The target was the bacterial large ribosomal subunit protein bL25.

Target sequence: MSNFSLPAETRAKTGKGASRALRREGRVPVVVYGGNAEPVAAHVEEKELVRLLNTGNFFDGEVEIVVDGAAVKTVAKDVAVHPVTDRPEHVDFLRV

Starting nanobody, numbered sequentially along the chain: QVQLVESGGGLVQPGGSLRLSCAASGSISRLKIVGWYRQAPGEQRESVASMYHGDITEYADSVKGRFTISRDNAKNTVALQMNSLKPEDTAVYYCHALRLRRGDIYDYWGQGTQVTVSS

A model of the two together, with the target as the first chain:
Amino acid sequence: MSNFSLPAETRAKTGKGASRALRREGRVPVVVYGGNAEPVAAHVEEKELVRLLNTGNFFDGEVEIVVDGAAVKTVAKDVAVHPVTDRPEHVDFLRV
Amino acid sequence: QVQLVESGGGLVQPGGSLRLSCAASGSISRLKIVGWYRQAPGEQRESVASMYHGDITEYADSVKGRFTISRDNAKNTVALQMNSLKPEDTAVYYCHALRLRRGDIYDYWGQGTQVTVSS
């Protein structure tokens, strides 16, 4: 069973451009939704996310998102990558 | 900017049915997540039903087996079929949508429609 932990920090939901600023700082915007609760916007360290993606099992197991010290069990649902650089632009997670 | 407009609320007797509808307007082409929330007076807003990726649904335990969420992608509408209504279902019902674009999150709420279940 694949079990990953990914530290995250909350952020305000924002409009166009805010996510690009985060990515320039080495952070990838994420959203956590489902579980009969409102979506939470956060961001994670790109280096750590890429490490997990490169395992080949990121989408097959549970990912524990640690949001400001509080753990939330999720499964990864989708990753958006830049069409030229293949760097992750966004990941969304479904609470389980 | 997307606007969500709910319809179908009203007064109904216990055991009755209502069908809520939510129409999206504006220039939005796709909604990633759609759902219904409700809020009774003096209570926190709670999730009622959600639909992800068109096929995956979640329901609050209190409405499972009685409520059904559905989506018409061609008309960009979302419906909530509410059967076997109880006085505890009395609330303002809100349509909710979430759009994800390159990491930016756009969160949309309707104005709400009142559902009252009373004899």

All structures and outcomes described here came from computation, and no affinity was measured.

## Position 58

Glu58Val, in the binder's CDR2, sent computed binding sharply down from that of the starting design. Glu58 had rested against target Gly34 and hydrogen-bonded to the backbone of Gly35. Valine cannot form that side-chain bond, which may explain why the mutant could not be placed reliably on the target.

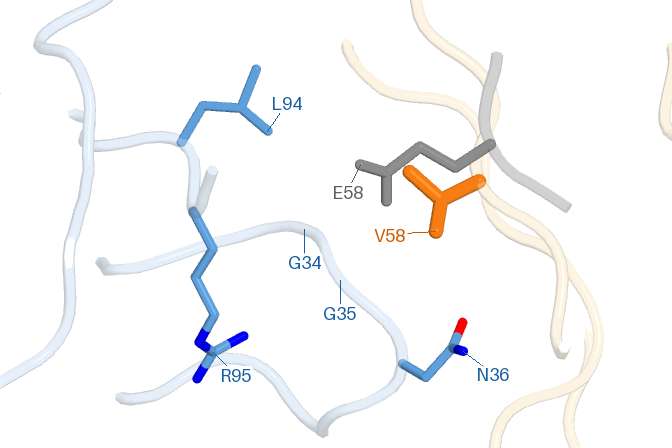
Glu58Val beside target Gly34, Gly35 and Asn36, with the old side chain in gray, the new one in orange and target residues in blue. The close-ups each come from a single predicted structure, whose polar contacts are dashed; some don't hold up in repeat predictions, and the text doesn't count them.

## Positions 59, 103 and 105

With Tyr59Ala/Gly103Ala/Ile105Arg, computed binding fell steeply. Tyr59 in CDR2 had only grazed target Asn36. In CDR3, the backbone of Gly103 had bonded to target Arg11 and Ser19, while Ile105 lay against Lys13, Val31 and Ala41. No dependable pose emerged. A charge on this largely nonpolar patch could have been costly, as could a methyl group replacing the glycine's hydrogen.

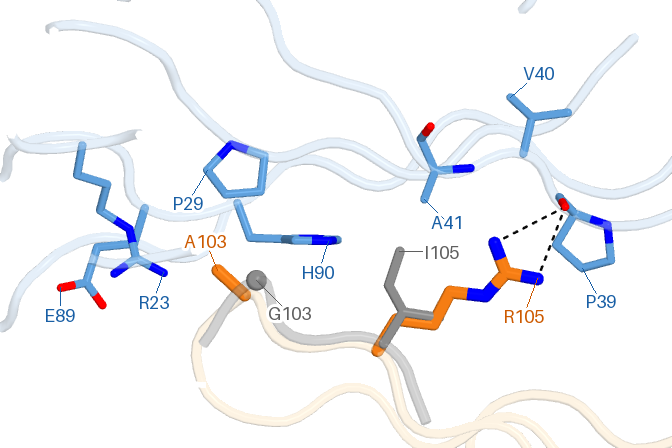
Gly103Ala and Ile105Arg near target Arg23, Pro39 and Ala41.

## Positions 32 and 103 to 105

Lys32Tyr/Gly103Arg/Asp104Ser/Ile105Val also brought a large drop in computed binding. Lys32 in CDR1 had formed salt bridges with target Asp78 and Asp92, which tyrosine cannot replace. Binder Asp104 had hydrogen-bonded to target Gly17 and Ser19. Both residues changed together with two CDR3 positions, and the mutant's placement was uncertain, so the loss could not be apportioned.

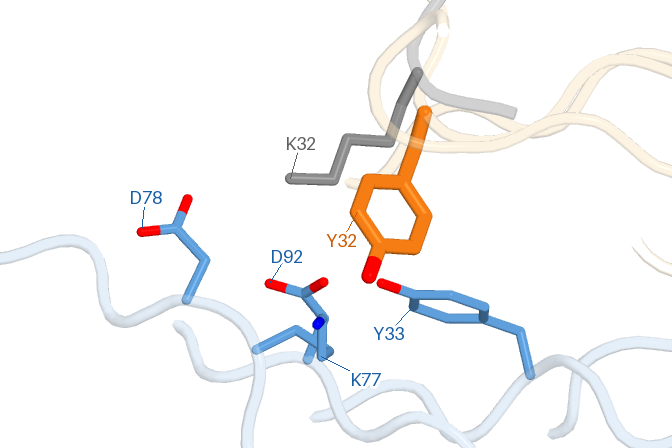
Lys32Tyr, overlaid on the earlier pose, near target Tyr33, Asp78 and Asp92.

## Position 59

Computed binding was essentially unchanged by Tyr59Gln, and the starting design was retained. Where the tyrosine had brushed target Asn36, the glutamine hydrogen-bonded to it through its backbone. Such a bond needs no particular side chain, suggesting that the aromatic ring contributed little.

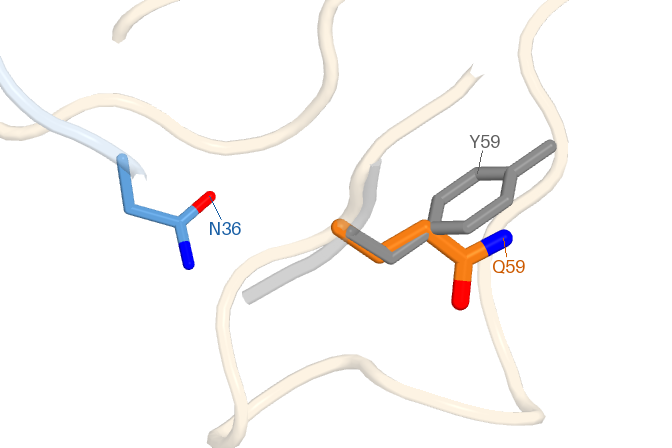
Tyr59Gln next to target Asn36.

## Positions 32, 104 and 105

Lys32Arg/Asp104Leu/Ile105Leu lowered computed binding greatly and left no trustworthy pose. Arginine preserved the charge facing target Asp78 and Asp92, and leucine kept binder position 105 nonpolar, although both altered the shape. Leu104 removed the carboxylate that had bonded to target Gly17 and Ser19. This was the most drastic chemical change, but it was not tested separately.

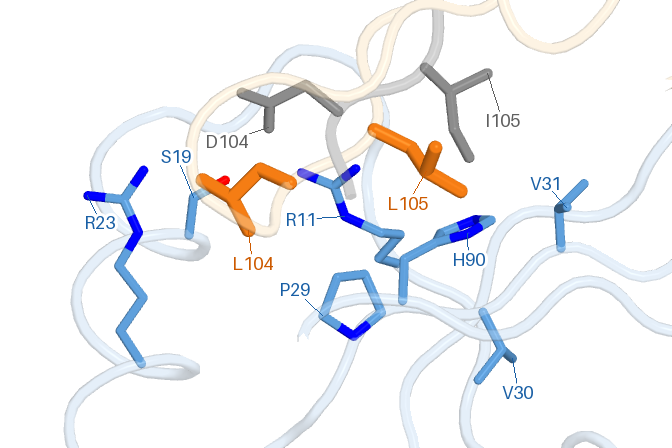
Asp104Leu and Ile105Leu near target Arg11, Ser19 and Val31.

## Positions 56, 59, 102 and 103

For Ile56Leu/Tyr59Trp/Arg102Leu/Gly103Phe, computed binding went down. The two CDR2 residues had been marginal, just reaching target Lys77 and Asn36. Arg102 in CDR3 had formed a salt bridge with target Glu89, though it also lay near the like-charged Arg23. Losing that bridge or crowding the glycine's site might have mattered, but the modelled complex was too uncertain to tell.

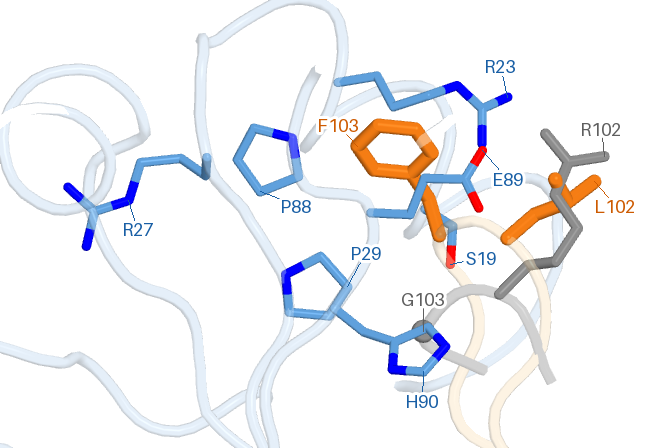
Gly103Phe and Arg102Leu near target Ser19, Arg23 and Glu89.

## Position 52

Tyr52Trp, in CDR2, reduced computed binding. The tyrosine had sat against target Tyr33, Gly34 and Leu94, whereas the tryptophan mutant found no convincing pose. Aromatic character alone was apparently insufficient, perhaps because the site suited the tyrosine's size or its hydroxyl.

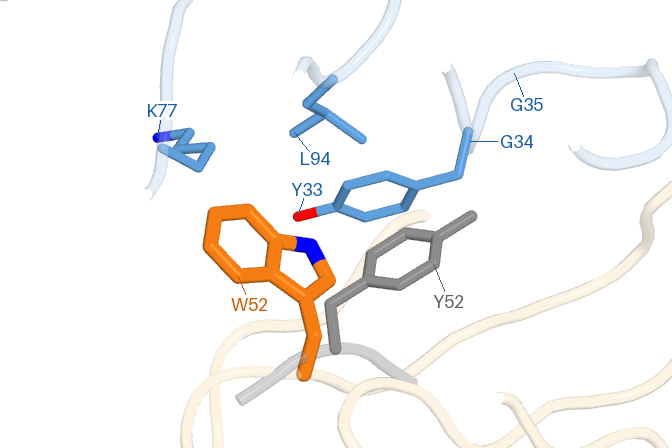
Tyr52Trp beside target Tyr33, Gly34 and Leu94.

## Position 100

Computed binding went up with Leu100Ile, and this CDR3 mutant became the best design so far. Both side chains contacted target Val31 and His90, so the contacts did not explain the gain. Isoleucine branches closer to the backbone and may have fitted these strand residues more snugly or steadied the binder's loop.

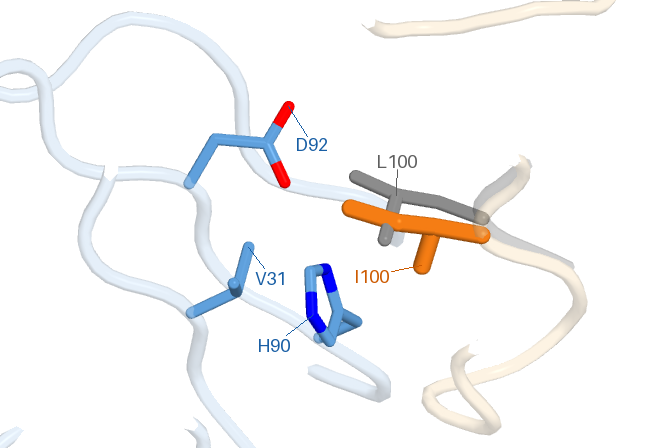
Leu100Ile against target Val31, His90 and Asp92.

## Positions 55, 56, 58 and 107

Adding Asp55Gly/Ile56Arg/Glu58Asp/Asp107Gln raised computed binding, and all four mutations were carried forward. Arg56 lay along target Leu94 and hydrogen-bonded to the backbone of Arg95, where isoleucine had only skimmed Lys77. Arginine suits such a site because it pairs a nonpolar stem with a polar tip. Binder position 55 made no lasting contact in either form.

There were also losses. The shorter Asp58 gave up the glutamate's bonds to target Gly35 and Asn36, and Gln107 in CDR3 exchanged a salt bridge with target Lys13 for contact with Pro39. Elsewhere, binder Tyr52 gained a bond to the target's Gly35 backbone, binder Ser47 gained one to Asn36, and binder Ile100 shifted from His90 to Tyr33. Arg56 was a plausible contributor, but no mutation was isolated.

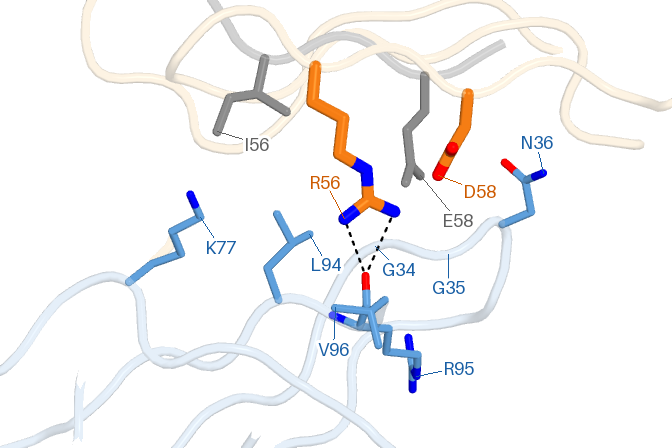
Glu58Asp and Ile56Arg near target Gly35, Asn36, Leu94 and Arg95.

## Positions 52, 58 and 103

Tyr52Arg/Asp58Ser/Gly103Met took computed binding far below that of the best design so far, with no reliable pose. The binder lost the ring that covered target Gly34 and Leu94, together with its bond to Gly35. It also gained bulk at Gly103, whose backbone had bonded to target Arg11. Either change seemed more consequential than replacing the lightly engaged Asp58.

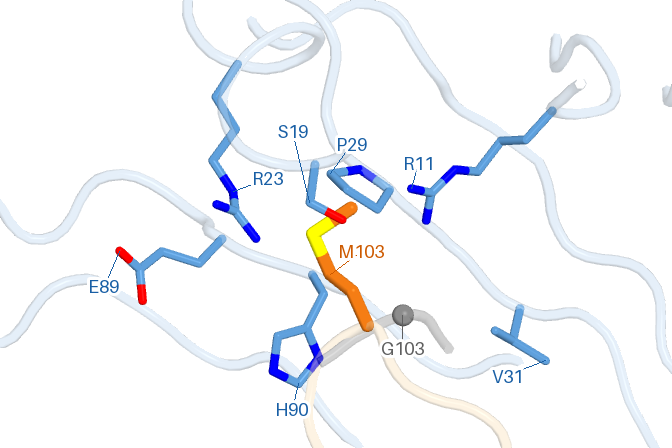
Gly103Met, overlaid on the earlier pose, near target Arg11, Ser19 and Arg23.

## Positions 52, 56, 58 and 98

A large fall in computed binding followed Tyr52Thr/Arg56Pro/Asp58Glu/Leu98Ile. Binder Tyr52 and Arg56 had both touched target Leu94 and bonded to the target's backbone, and their replacements were probably too short to do the same. Leu98 in CDR3 had rested on target Pro39. With the pose unresolved, the effects of the milder changes at 58 and 98 remained unknown.

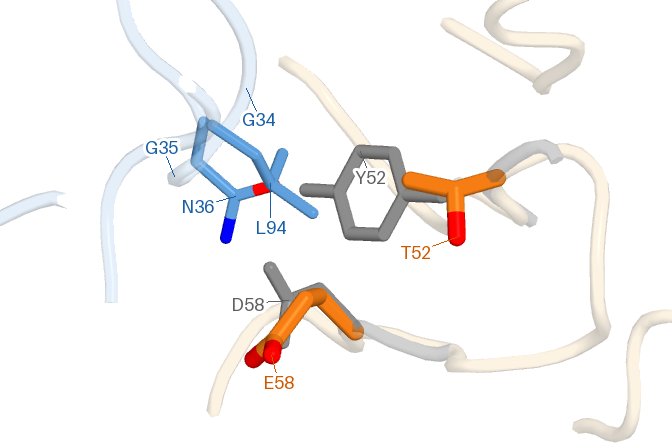
Tyr52Thr and Asp58Glu, overlaid on the earlier pose, near target Gly34, Gly35, Asn36 and Leu94.

## Position 50

Ser50Arg, in CDR2, moved computed binding down. Serine had scarcely reached target Asn36, whereas arginine hydrogen-bonded to it and to the Gly35 backbone. Binder Gln107 also gained a bond to target Glu38, but binder Ser47 lost its bond to Asn36. The larger residue may have disturbed an already well-matched loop, and its added contacts brought no net benefit.

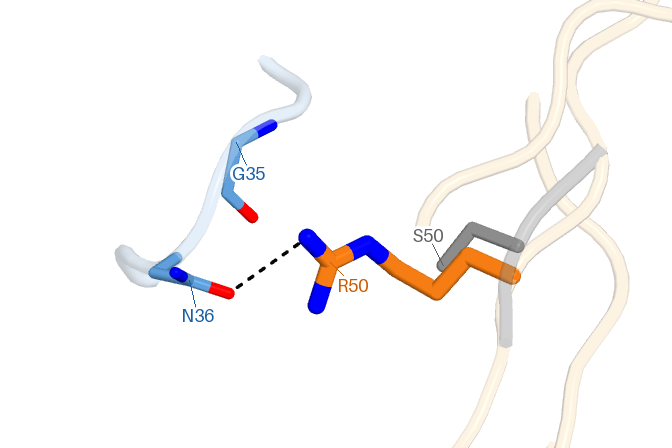
Ser50Arg beside target Gly35 and Asn36.

## Positions 29, 58 and 106

Computed binding declined with Ser29Ala/Asp58Glu/Tyr106Phe. Binder positions 29 in CDR1 and 106 in CDR3 had no persistent target contact before or after. The restored Glu58 merely brushed target Gly35 and Asn36, without recovering its earlier bonds. Binder Gln107 gained a bond to target Glu38, while Arg56 lost its bond to the target's Arg95 backbone, a possible source of the decline.

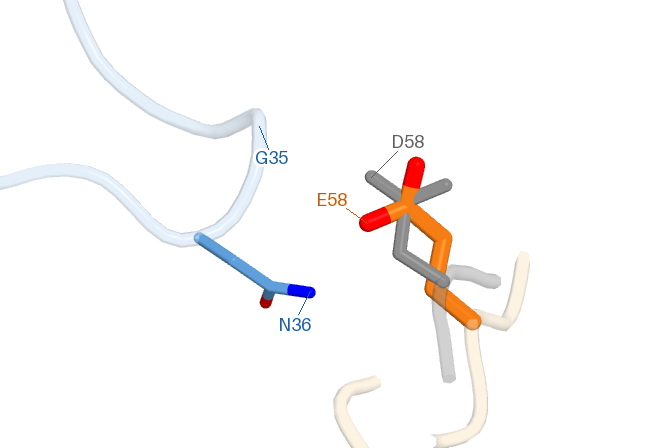
Asp58Glu near target Gly35 and Asn36.

## Position 30

Arg30Gly left computed binding about level and was not kept. Neither residue at this CDR1 position engaged the target consistently, which fitted the indifference to losing a long, charged side chain.

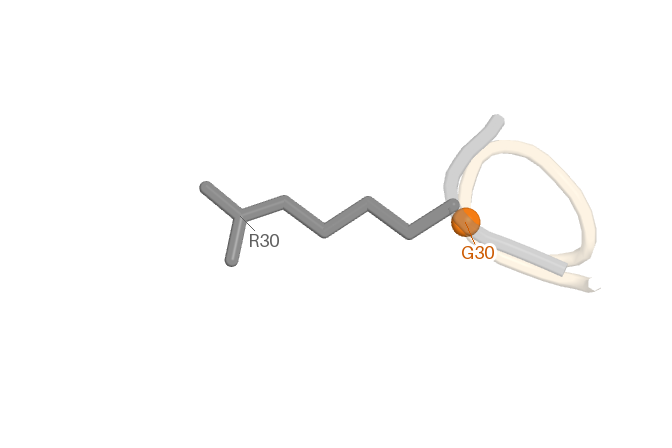
Arg30Gly, with no target residue close enough to be drawn.

## Position 52 again

Tyr52Phe drove computed binding steeply down. Phenylalanine still touched target Leu94, but it contacted Tyr33 in place of Gly34 and could not bond to the Gly35 backbone. Binder Arg56 also lost its bond to target Arg95, and binder Lys32 its packing against Asp92. Since only a hydroxyl had been removed, that group probably helped to position the surrounding interface.

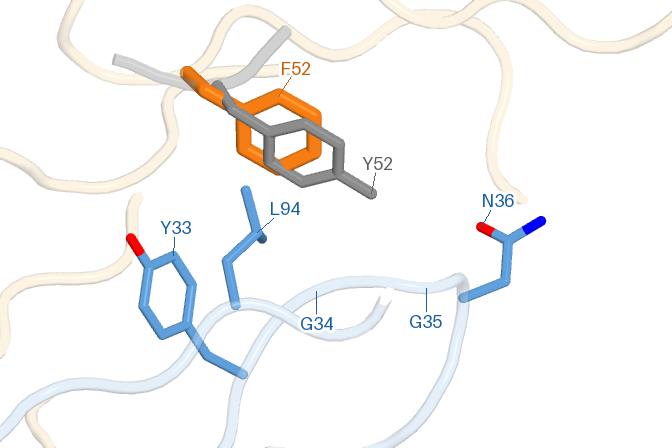
Tyr52Phe among target Tyr33, Gly34, Gly35 and Leu94.

## Positions 33, 58, 59 and 98

With Ile33Leu/Asp58Leu/Tyr59Phe/Leu98Phe, computed binding dropped a long way. Leu33 in CDR1 lost the isoleucine's contact with target Tyr33, which binder Phe98 now touched along with Pro39. Leu58 settled against target Gly35, and Phe59 drew away from Asn36. Binder Arg45 gained a salt bridge to target Glu38, but the hydrogen bonds from binder Ser47 and Arg56 disappeared, as did the packing of Lys32. Nonpolar contact seemed a poor substitute, although no single mutation could be blamed.

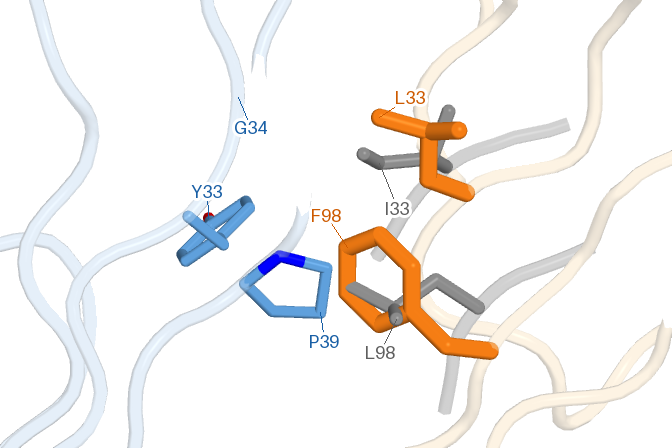
Leu98Phe and Ile33Leu near target Tyr33, Gly34 and Pro39.

## Position 104

Asp104Glu, in CDR3, made no appreciable difference to computed binding and was not adopted. Glutamate preserved the salt bridge with target Arg11 and the bond to the Gly15 backbone, while also reaching Thr14 and bonding to Ser19. Either acid apparently served this site, despite the longer one's additional contacts.

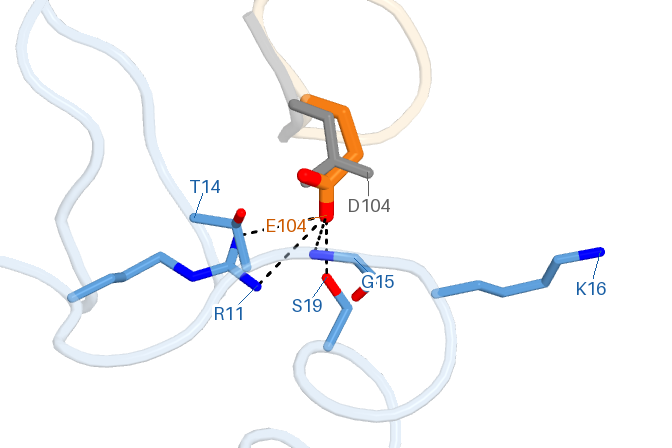
Asp104Glu near target Arg11, Thr14, Gly15 and Ser19.

## Positions 33, 104 and 107

Ile33Glu/Asp104Glu/Gln107Arg pushed computed binding up, and the mutations were kept. Arg107 retained contact with target Pro39 and added a salt bridge to Glu38, an interaction unavailable to neutral glutamine. Glu33 only skirted target Tyr33 and Gly34, and Glu104 behaved as it had alone. Binder Asp58 and the backbone of Tyr59 gained bonds to target Gly35 and Asn36, respectively. Because Asp104Glu had been neutral, the gain probably involved the other mutations, with the new salt bridge the most evident candidate.

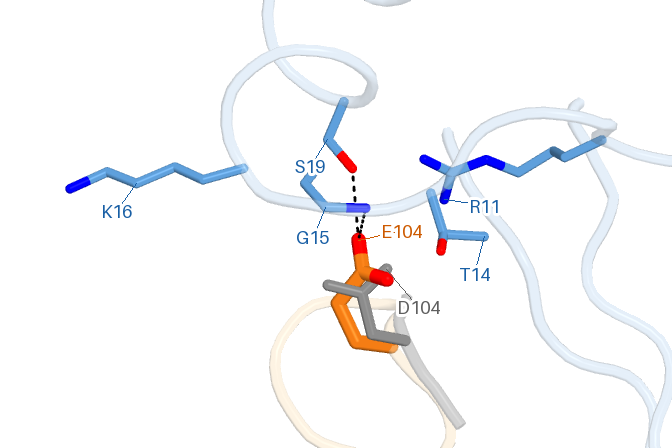
Asp104Glu in the triple mutant, near target Arg11, Thr14, Gly15 and Ser19.

## What the target favors

This last mutant was the best design overall, with a confidently modelled interface and computed binding far above that of the start. It carried Ile33Glu/Asp55Gly/Ile56Arg/Glu58Asp/Leu100Ile/Asp104Glu/Asp107Arg.

Final sequence: QVQLVESGGGLVQPGGSLRLSCAASGSISRLKEVGWYRQAPGEQRESVASMYHGGRTDYADSVKGRFTISRDNAKNTVALQMNSLKPEDTAVYYCHALRIRRGEIYRYWGQGTQVTVSS

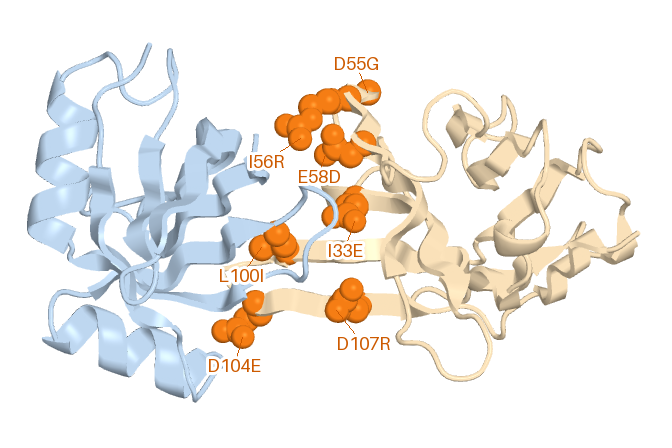
The final complex, with the target in pale blue, the binder in pale orange and side chains that differ from the start as orange spheres.

The predictions favored polar partners for the target's Gly34 to Asn36 loop. The clearest requirement was tyrosine at binder position 52, covering Gly34 and Leu94 while bonding to Gly35. Ser47 and an acid at 58 supported it, and Arg56 reached the target's Leu94 and Arg95.

The target's Val31, Tyr33, Pro39 and Ala41 were best matched by aliphatic binder residues: Leu98, Ile105 and Ile100, the only mutation to improve computed binding on its own. Complementary charges surrounded this patch, with binder Lys32 facing Asp78 and Asp92, either acid at 104 facing Arg11, and Arg107 facing Glu38. The preferences at 32, 98, 105 and 107 rested on contacts and combined mutants, so they were less certain.

The predictions argued against replacing binder Tyr52, even with another aromatic residue, and against valine at 58 or arginine at 50. Every mutant that replaced Gly103 also lost computed binding, though each carried other changes. Positions 30 and 59 tolerated the single substitutions tried, and additional contacts were not in themselves a sign of stronger predicted binding.